# Design review: a minibinder for a glyoxalase-family protein

The target is a glyoxalase/bleomycin resistance protein/dioxygenase, or possibly one domain of it.

Target sequence: MNKVVHFEIPFDDESRAQKFYQDVFGWQITKFPEMDYYLATTTPSDENMKPKEPGAINGGLLKKDPTGEHPVIVIDVPSVDEHISKVESAGGKTIMPKIQVGDFGLYARVADTEGNVIGIWQTLKAC

Starting design: GSSFSSDFIAAINPGGLEQFLEMLYNEEKYEAILKSDSPEAKKAFKFMVDIFKENADVIYDYFYDRGLSGYSKEEFEEAIEKLKKYQ

Co-folded model of the target and the binder:
Amino acid sequence: MNKVVHFEIPFDDESRAQKFYQDVFGWQITKFPEMDYYLATTTPSDENMKPKEPGAINGGLLKKDPTGEHPVIVIDVPSVDEHISKVESAGGKTIMPKIQVGDFGLYARVADTEGNVIGIWQTLKAC
Amino acid sequence: GSSFSSDFIAAINPGGLEQFLEMLYNEEKYEAILKSDSPEAKKAFKFMVDIFKENADVIYDYFYDRGLSGYSKEEFEEAIEKLKKYQ
């Protein structure tokens, strides 16, 4: 079974969205330096932003664009290349092709059979 | 703590890629980051430079197919090459 490890929530207005999640759910929202991307901490976390509570996940708030107009979950997979093939064979499609993220991991965005965009992640370096 | 970090997602989601693409062509903006006293901002900037260098073809094709780039592939590659001198 492949677990959900992250989420992304798109916004139109950064201040409005930030205030909503802070006021309603008590999330800690931290701006990524010089970018319109916000780290959303949903639970007490360590210095690497890993949740201390089992089953909790952290996420991000980011600017809406045509390929990311709705919330996205990110699923951890053993191989992004193999899972892209599985997605396409099962009637899904690739939305954003595989991106290498340093030596930490590989990331892609795909659509399921329902047109929902989801992320898939492969860890390369456990650090 | 090392299996997944939300910090790295900022570099690779469509919004973050688009914002960094705009910064690649604005020398004033990235010079301000490089001259800042913020180690976090410099680390994030260098990380984004590496992402763009590692994935230049994929990133360019992604934005070109969507009509979001006003630059040629050669101009994109030149912009990334200029940033190498700041590493």

The starting design is a helical minibinder of 87 residues that cannot be confidently placed on the target. All structures and binding effects here are computed, not measured. Each round is compared with the reference, the best design up to that point. Replaced residues always belong to the binder, and the residues they touch belong to the target.

## Round 1

Methionine goes in place of Leu17, valine in place of Ile33 and methionine in place of Asn55, one in each of the first three helices. None of the old residues has a known target partner.

This variant is predicted to bind worse. Its placement is also uncertain, so contacts cannot explain why. The starting design remains the reference.

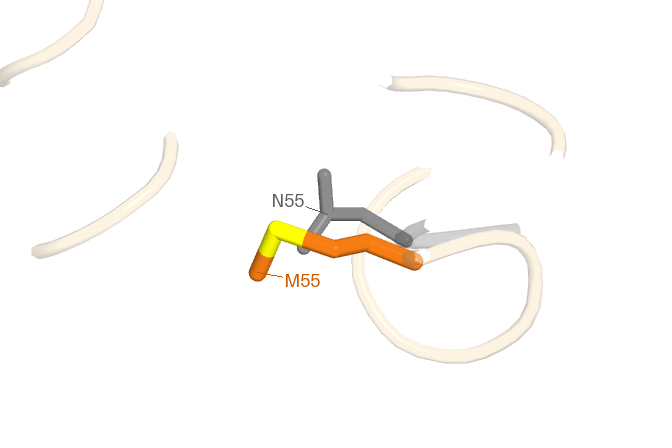
Methionine in place of Asn55, with the old binder laid onto the new pose and no target residue near enough to draw; close-ups show old side chains gray, new ones orange and target residues blue. The close-ups each come from a single predicted structure, whose polar contacts are dashed; the discussion ignores those that don't recur across predictions.

## Round 2

This round puts glutamate in place of Ser2, alanine in place of Ser6 and tryptophan in place of Tyr62, again with no reliable contacts to start from.

I'd call the set neutral for predicted binding, and it is dropped. The binder still has no settled position, so little is learned about these sites.

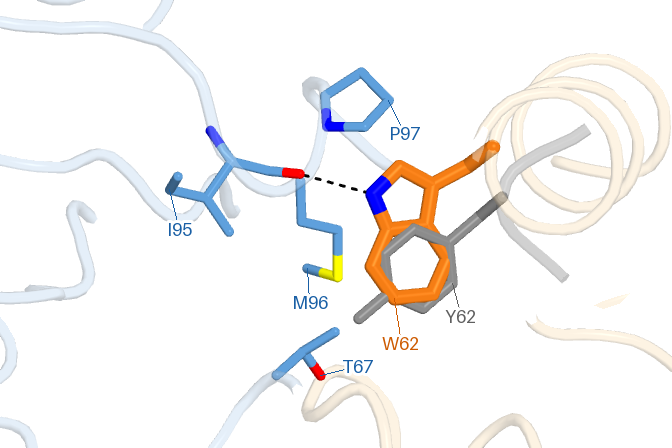
Tryptophan in place of Tyr62, with target Thr67, Ile95, Met96 and Pro97.

## Round 3

Helix 1 takes glycine in place of Pro14 and valine in place of Gly15, while helix 3 takes threonine in place of Val58. Their target partners are unknown.

The takeaway is that predicted binding deteriorates. No trustworthy pose emerges to suggest a cause, and the reference stands.

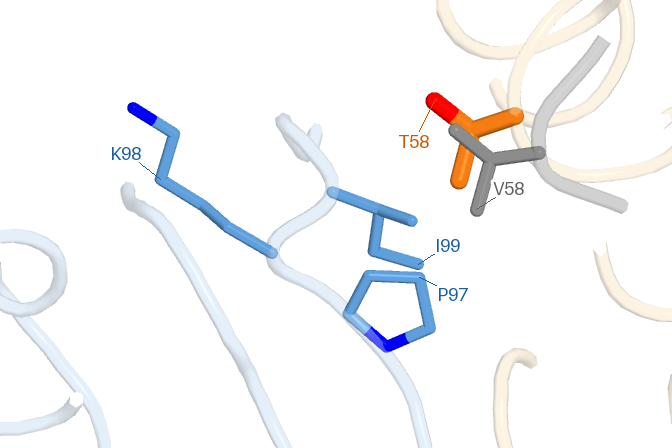
Threonine in place of Val58, with target Pro97, Lys98 and Ile99.

## Round 4

The only replacement is arginine in place of Glu18, a helix 1 residue with no established contact.

The modelled interface is likely better than the reference's. The binder now has a defined pose, with Arg18 forming a salt bridge to Asp65 in a target loop. Glutamate would be repelled by that aspartate, so removing its negative charge may matter as much as adding a positive one. This variant becomes the reference.

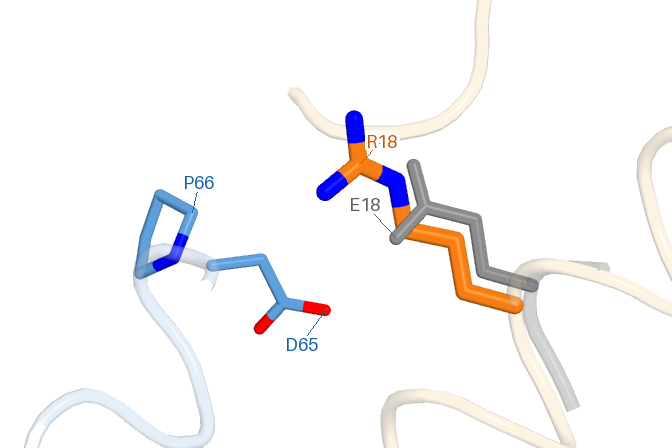
Arginine in place of Glu18, with target Asp65 and Pro66.

## Round 5

Phenylalanine goes in place of Ser6, which sits in helix 1 and grazes target Leu39 and Met49.

The variant's predicted binding parallels the reference's. Phe6 rests against Met49 and Lys50, but binder Phe8 loses target Trp121. One greasy contact seems to be traded for another, and the replacement is not kept.

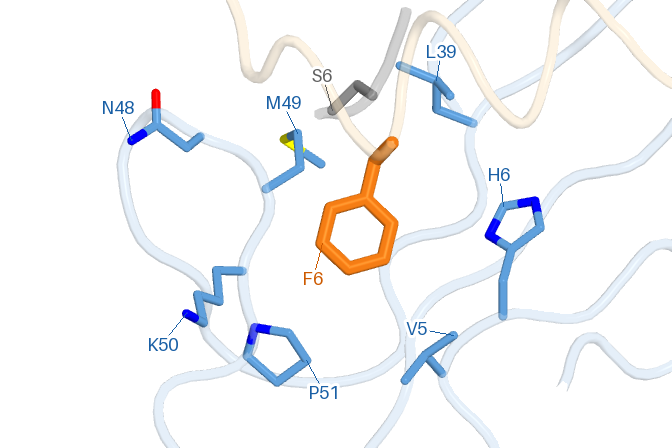
Phenylalanine in place of Ser6, with target residues including Leu39, Met49 and Lys50.

## Round 6

Helix 1 receives glutamate in place of Asp7, valine in place of Ile9 and isoleucine in place of Gly15. Ile9 lies against target His6, while Asp7 only brushes Phe32 and Gly15 brushes Leu62 and Asp65.

My read of the prediction is probably no real difference. Glu7 reaches Leu39, Val9 adds Tyr107, and Ile15 meets Leu62 and Lys63. Binder Ser3 gains Lys50, but Asn55 loses Gln100. The added contacts bring no evident benefit, and the reference stays.

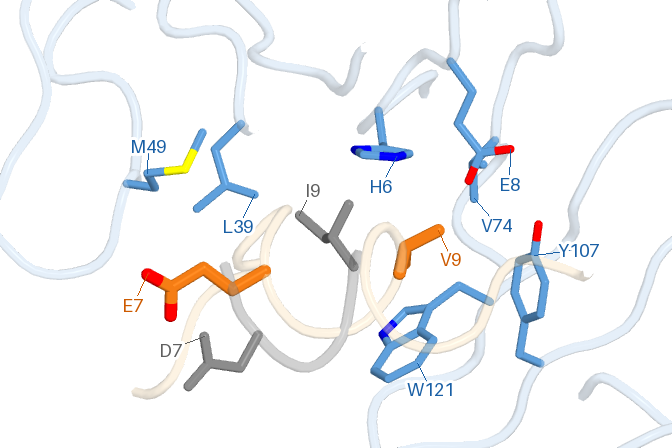
Valine in place of Ile9 and glutamate in place of Asp7, with target residues including His6, Leu39 and Tyr107.

## Round 7

The replacements are threonine in place of Phe8, alanine in place of Gly15 and arginine in place of Glu40. Phe8 contacts target Phe104 and Trp121, Gly15 skims Leu62 and Asp65, and Glu40 in helix 3 skims Pro33.

This variant is expected to bind no differently and is set aside. Thr8 keeps only Trp121, Ala15 settles on Leu62 and Arg40 on Pro33. Binder Asn13 loses Leu62, and Ala44 loses Phe32. Gains may offset losses, or the ring at position 8 may be dispensable.

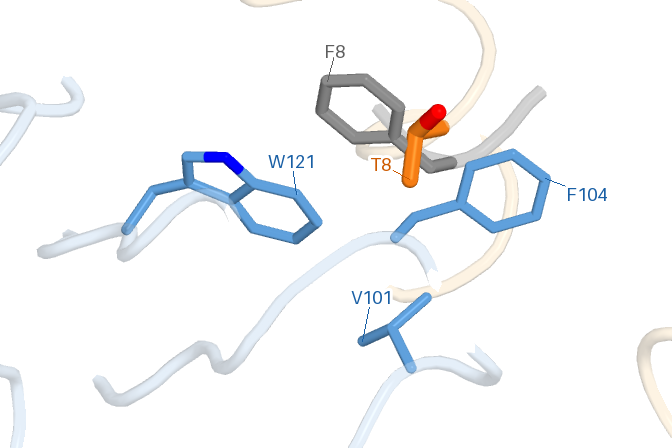
Threonine in place of Phe8, with target Val101, Phe104 and Trp121.

## Round 8

Helix 1 takes proline in place of Ser6, methionine in place of Ala10 and tyrosine in place of Arg18. Ser6 grazes target Leu39 and Met49, Ala10 touches Phe32 and Tyr37, and Arg18 holds the salt bridge to Asp65.

I'd call this set a winner for predicted binding. Pro6 meets Met49, Met10 lies on Met35 and Tyr37, and Tyr18 leans on Asp65. Binder Phe8 and Ala11 gain Val101 and Ile9 gains Tyr37, though Ser5 loses a hydrogen bond to the Asn48 backbone. Broader hydrophobic contact plausibly outweighs the lost polar bonds, although no single replacement can be credited. All three enter the reference.

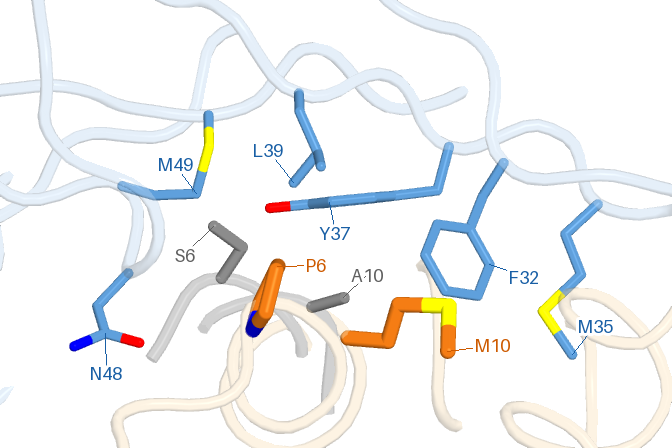
Proline in place of Ser6 and methionine in place of Ala10, with target residues including Met35, Tyr37 and Met49.

## Round 9

Tyrosine goes in place of Ile9, leucine in place of Tyr18 and threonine in place of Val58. Ile9 touches target His6 and Tyr37, Tyr18 touches Asp65, and Val58 covers Pro97 and Ile99.

The upshot is that computed binding deteriorates, so the reference is unchanged. Tyr9 trades Tyr37 for Leu39, Leu18 scarcely reaches Asp65, and Thr58 keeps only Pro97. Binder Phe63 also loses Thr67. Shorter reach at position 18 and a polar group beside a greasy patch at 58 could both contribute.

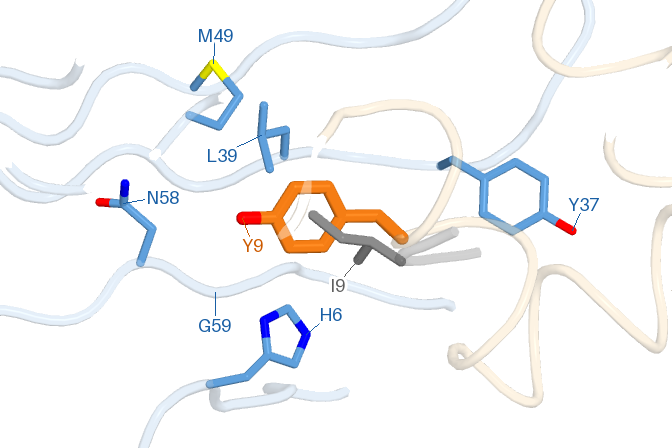
Tyrosine in place of Ile9, with target residues including His6, Tyr37 and Leu39.

## Round 10

This round has tyrosine in place of Phe4, histidine in place of Ile12 and tryptophan in place of Leu68. Phe4 grazes target Asn48, and Leu68 rests on Pro66 and Thr67. Ile12 contacts His6, Tyr107 and Trp121, and its backbone hydrogen-bonds to Tyr107.

The predicted interface is likely worse than the reference's. The pose shifts, leaving His12 just brushing His6, Leu39 and Asn48. Tyr4 meets Met49 and Trp68 keeps only Pro66. Binder Asp7 gains Phe104, but Pro6 loses Met49 and Phe8 loses Val101 and Trp121. Polar histidine may suit the aromatic patch poorly. Nothing is kept.

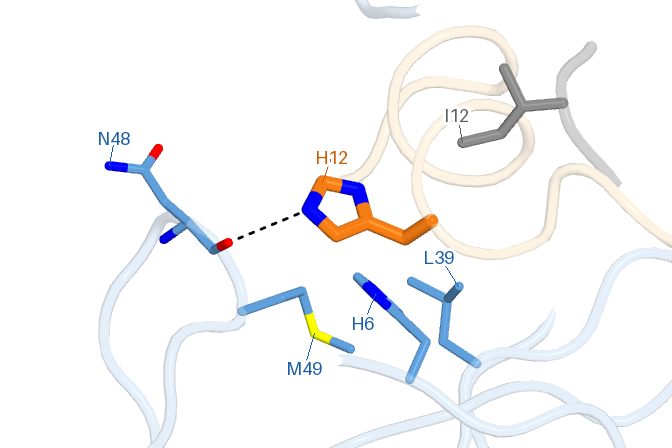
Histidine in place of Ile12, with the old binder laid onto the new pose and target His6, Leu39, Asn48 and Met49 drawn.

## Round 11

Phenylalanine goes in place of Leu17, lysine in place of Glu40 and tryptophan in place of Tyr62. Leu17 skims target Met96, Glu40 touches Pro33, and Tyr62 nestles against Thr67, Ile95 and Met96.

In the prediction, this variant underperforms the reference and is dropped. It can no longer be reliably placed. Two larger side chains near Met96 might crowd each other, but that is a guess, and Trp62 was part of a neutral set in round 2, before any pose was established.

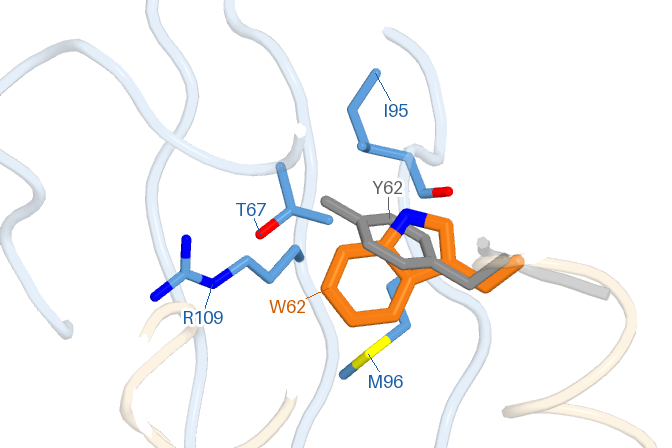
Tryptophan in place of Tyr62, with target Thr67, Ile95, Met96 and Arg109.

## Round 12

The replacements are isoleucine in place of Pro6, tryptophan in place of Ser38 and methionine in place of Arg66. Pro6 sits on target Met49. Ser38, in a loop, grazes Pro33, and Arg66 in helix 3 grazes Thr67 and Ile95.

My read is a probable loss in predicted affinity. Trp38 and Met66 firm up on Pro33 and Thr67 respectively, and binder Asn13 gains a hydrogen bond to Glu8. However, Ile6 finds no lasting partner and Phe8 loses Val101, suggesting that helix 1 loosens. The reference holds.

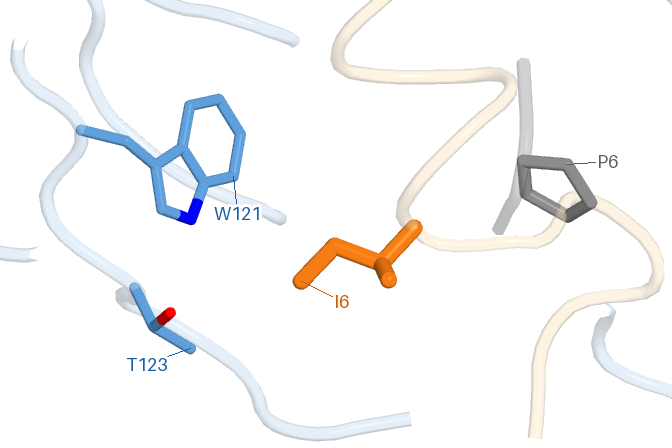
Isoleucine in place of Pro6, with the old binder laid onto the new pose and target Trp121 and Thr123 drawn.

## Round 13

Helix 1 takes glutamate in place of Asp7, glutamine in place of Phe8 and serine in place of Pro14. Asp7 brushes target Phe32, Phe8 contacts Val101 and Trp121, and Pro14 lies against Arg109.

This variant is predicted to bind better. Glu7 has no consistent partner and Gln8 touches Phe104, while Ser14 hydrogen-bonds to Arg109. The backbones of binder Ile12 and Asn13 gain hydrogen bonds to Arg109 and Glu8 respectively. Phe47 gains Gly102, and Pro6 loses Met49. Serine offers a hydroxyl and frees the backbone from proline's ring, which may help it meet these charged strand residues, though its effect is not isolated. All three are carried forward.

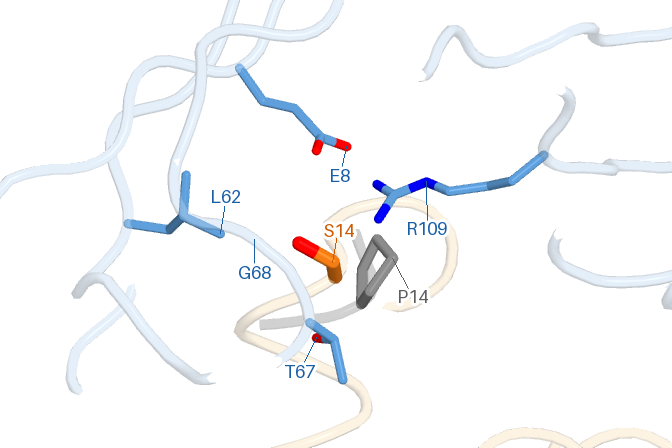
Serine in place of Pro14, with target residues including Glu8 and Arg109.

## Round 14

Phenylalanine goes in place of Gln8, tryptophan in place of Tyr18 and tyrosine in place of Phe45. Gln8 touches target Phe104, Tyr18 covers Asp65 and Pro66, and Phe45 in helix 3 skims Met35.

I'd call this set a loser for modelled binding, and the reference stays. Phe8 contacts Val101, Phe104 and Trp121, Trp18 keeps tyrosine's partners, and Tyr45 grazes Glu34. Binder Ser14 and the Gly15 backbone gain hydrogen bonds to Asp65, and Ile33 gains Glu34. Meanwhile Ser2, Ser3 and Ala11 lose Val5, Lys50 and Val101 respectively. These mixed changes do not clearly explain the result.

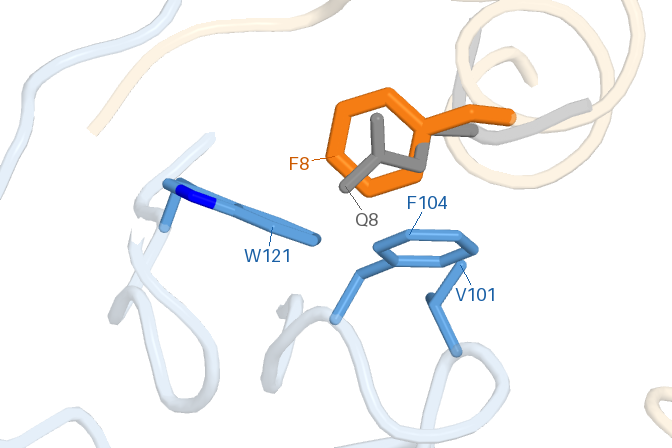
Phenylalanine in place of Gln8, with target Val101, Phe104 and Trp121.

## Round 15

Helix 3 receives proline in place of Glu40, leucine in place of Ala44 and methionine in place of Glu54. Glu40 and Ala44 both touch target Phe32, while Glu54 brushes Gln100 and Gly102.

The takeaway is that predicted binding deteriorates sharply, and the set is discarded. No dependable pose remains. Proline could distort the helix, or leucine could overfill the space beside Phe32, but neither is tested alone.

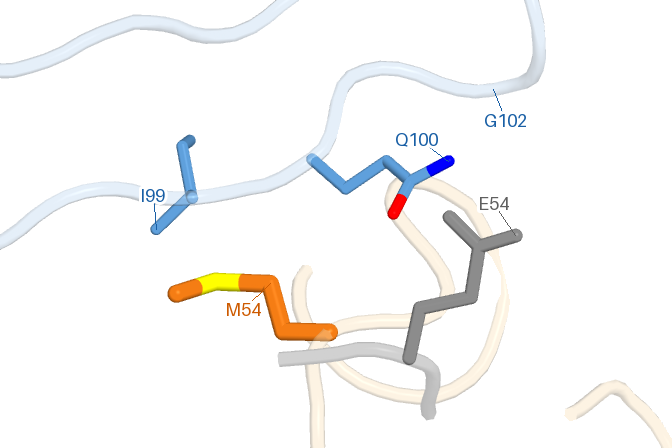
Methionine in place of Glu54, with the variant laid onto the earlier design's pose beside target Ile99, Gln100 and Gly102.

## Round 16

Methionine goes in place of Phe4, valine in place of Ile51 and arginine in place of Tyr62. Phe4 contacts target Val5, His6 and Trp121, Ile51 contacts Val101, and Tyr62 contacts Thr67, Ile95 and Met96.

The computed interface is likely far worse than the reference's, which is retained. Placement again becomes uncertain. Three hydrophobic contacts are disturbed at once, and Arg62 would put a charge against Ile95 and Met96, near the target's positive Arg109. Any of these could be responsible.

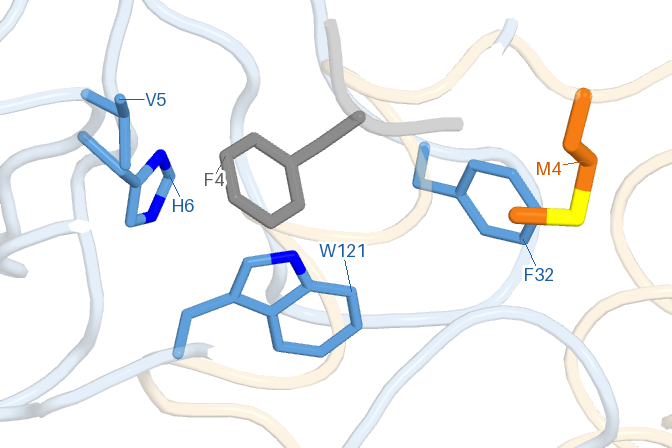
Methionine in place of Phe4, with the variant laid onto the earlier design's pose beside target Val5, His6, Phe32 and Trp121.

## Round 17

This round puts asparagine in place of Ser5, phenylalanine in place of Pro6 and leucine in place of Asn13. Ser5 has no stable partner and Pro6 touches target Phe32. Asn13 contacts Glu8, Tyr37 and Leu62, with a backbone hydrogen bond to Glu8.

The variant's predicted binding outperforms the reference's. The pose shifts: Asn5 meets Asn48 and Met49, Phe6 lies on Val5, His6 and Trp121, and Leu13 on Val101 and Tyr107. Binder Glu7 hydrogen-bonds to His6 and touches Met49 and Asn58, while Ser2 and Phe4 lose Val5 and Ser3 loses Lys50.

Helix 1 appears to reseat with nonpolar side chains toward the target's strands. Phe6 alone was neutral in round 5, so any benefit from it probably depends on its surroundings. All three join the reference.

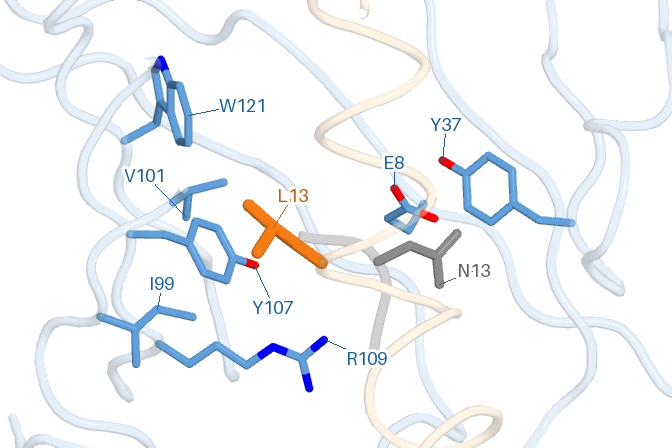
Leucine in place of Asn13, with target residues including Glu8, Val101 and Tyr107.

## Round 18

Serine goes in place of Ala41, valine in place of Ile51 and arginine in place of Leu68. Ala41 touches target Glu34, Ile51 grazes Val101, and Leu68 rests on Pro66.

My read of the model is probably a loss in affinity. Ser41 and Arg68 keep the old partners, and Val51 only skims the stretch from Ile99 to Gly102. Binder Ile12 gains Met35 and Arg66 gains Thr67. The contacts offer no clear cause, and the set is not kept.

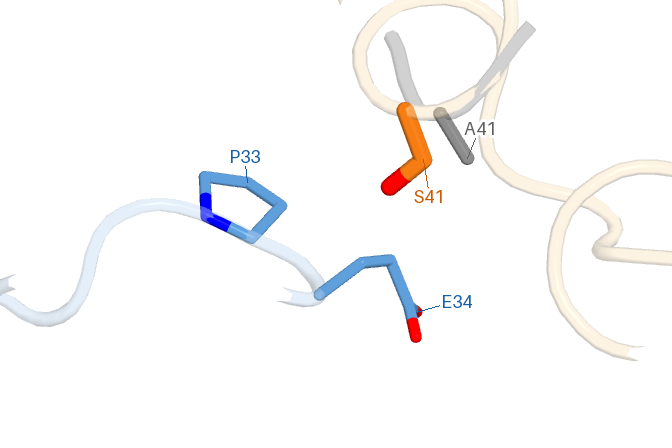
Serine in place of Ala41, with target Pro33 and Glu34.

## The best design and what the target favors

The best design is the round 17 variant, which builds on rounds 4, 8 and 13. It has a confidently modelled interface and is predicted to bind far better than the start. It differs by Asn5, Phe6, Glu7, Gln8, Met10, Leu13, Ser14 and Tyr18, all in or just before helix 1.

Final design: GSSFNFEQIMAILSGGLYQFLEMLYNEEKYEAILKSDSPEAKKAFKFMVDIFKENADVIYDYFYDRGLSGYSKEEFEEAIEKLKKYQ

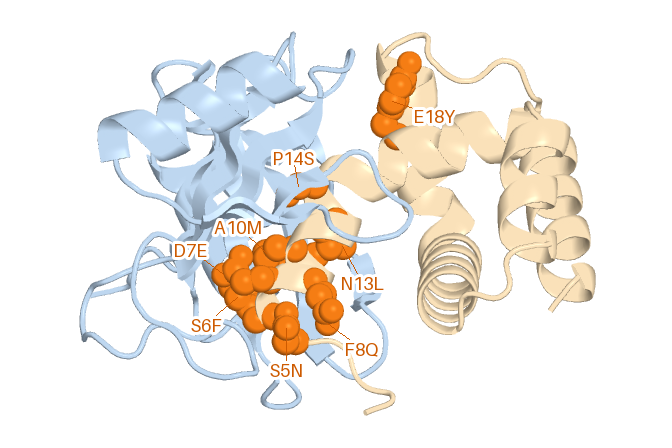
The final complex, with the target pale blue, the binder pale orange and side chains that differ from the start as orange spheres.

The predictions favor a hydrophobic face on helix 1. Binder Phe6, Ile9 and Met10 gather around target Trp121, Leu13 covers Val101 and Tyr107, and Ala11 and Ile12 meet Phe32. Polar partners flank this face: binder Glu7 hydrogen-bonds to His6, Ser14 now to Glu8, and Gln19 to the Asp36 backbone. Facing target Asp65, position 18 does well with tyrosine or arginine.

Helix 3 supplies a second, largely nonpolar surface. Binder Phe47 sits on Val101 and Phe104, and Val58 on Pro97 and Ile99. Asn55 hydrogen-bonds to the Gln100 backbone, while Tyr62 combines a ring against Ile95 and Met96 with a hydrogen bond to Arg109.

The predictions argue against a negative charge at binder position 18. More tentatively, since these come only in groups, they disfavor histidine at 12, proline at 40, valine at 51, threonine at 58 and giving up Tyr62. They favor keeping helix 3 intact while refining the fit of helix 1.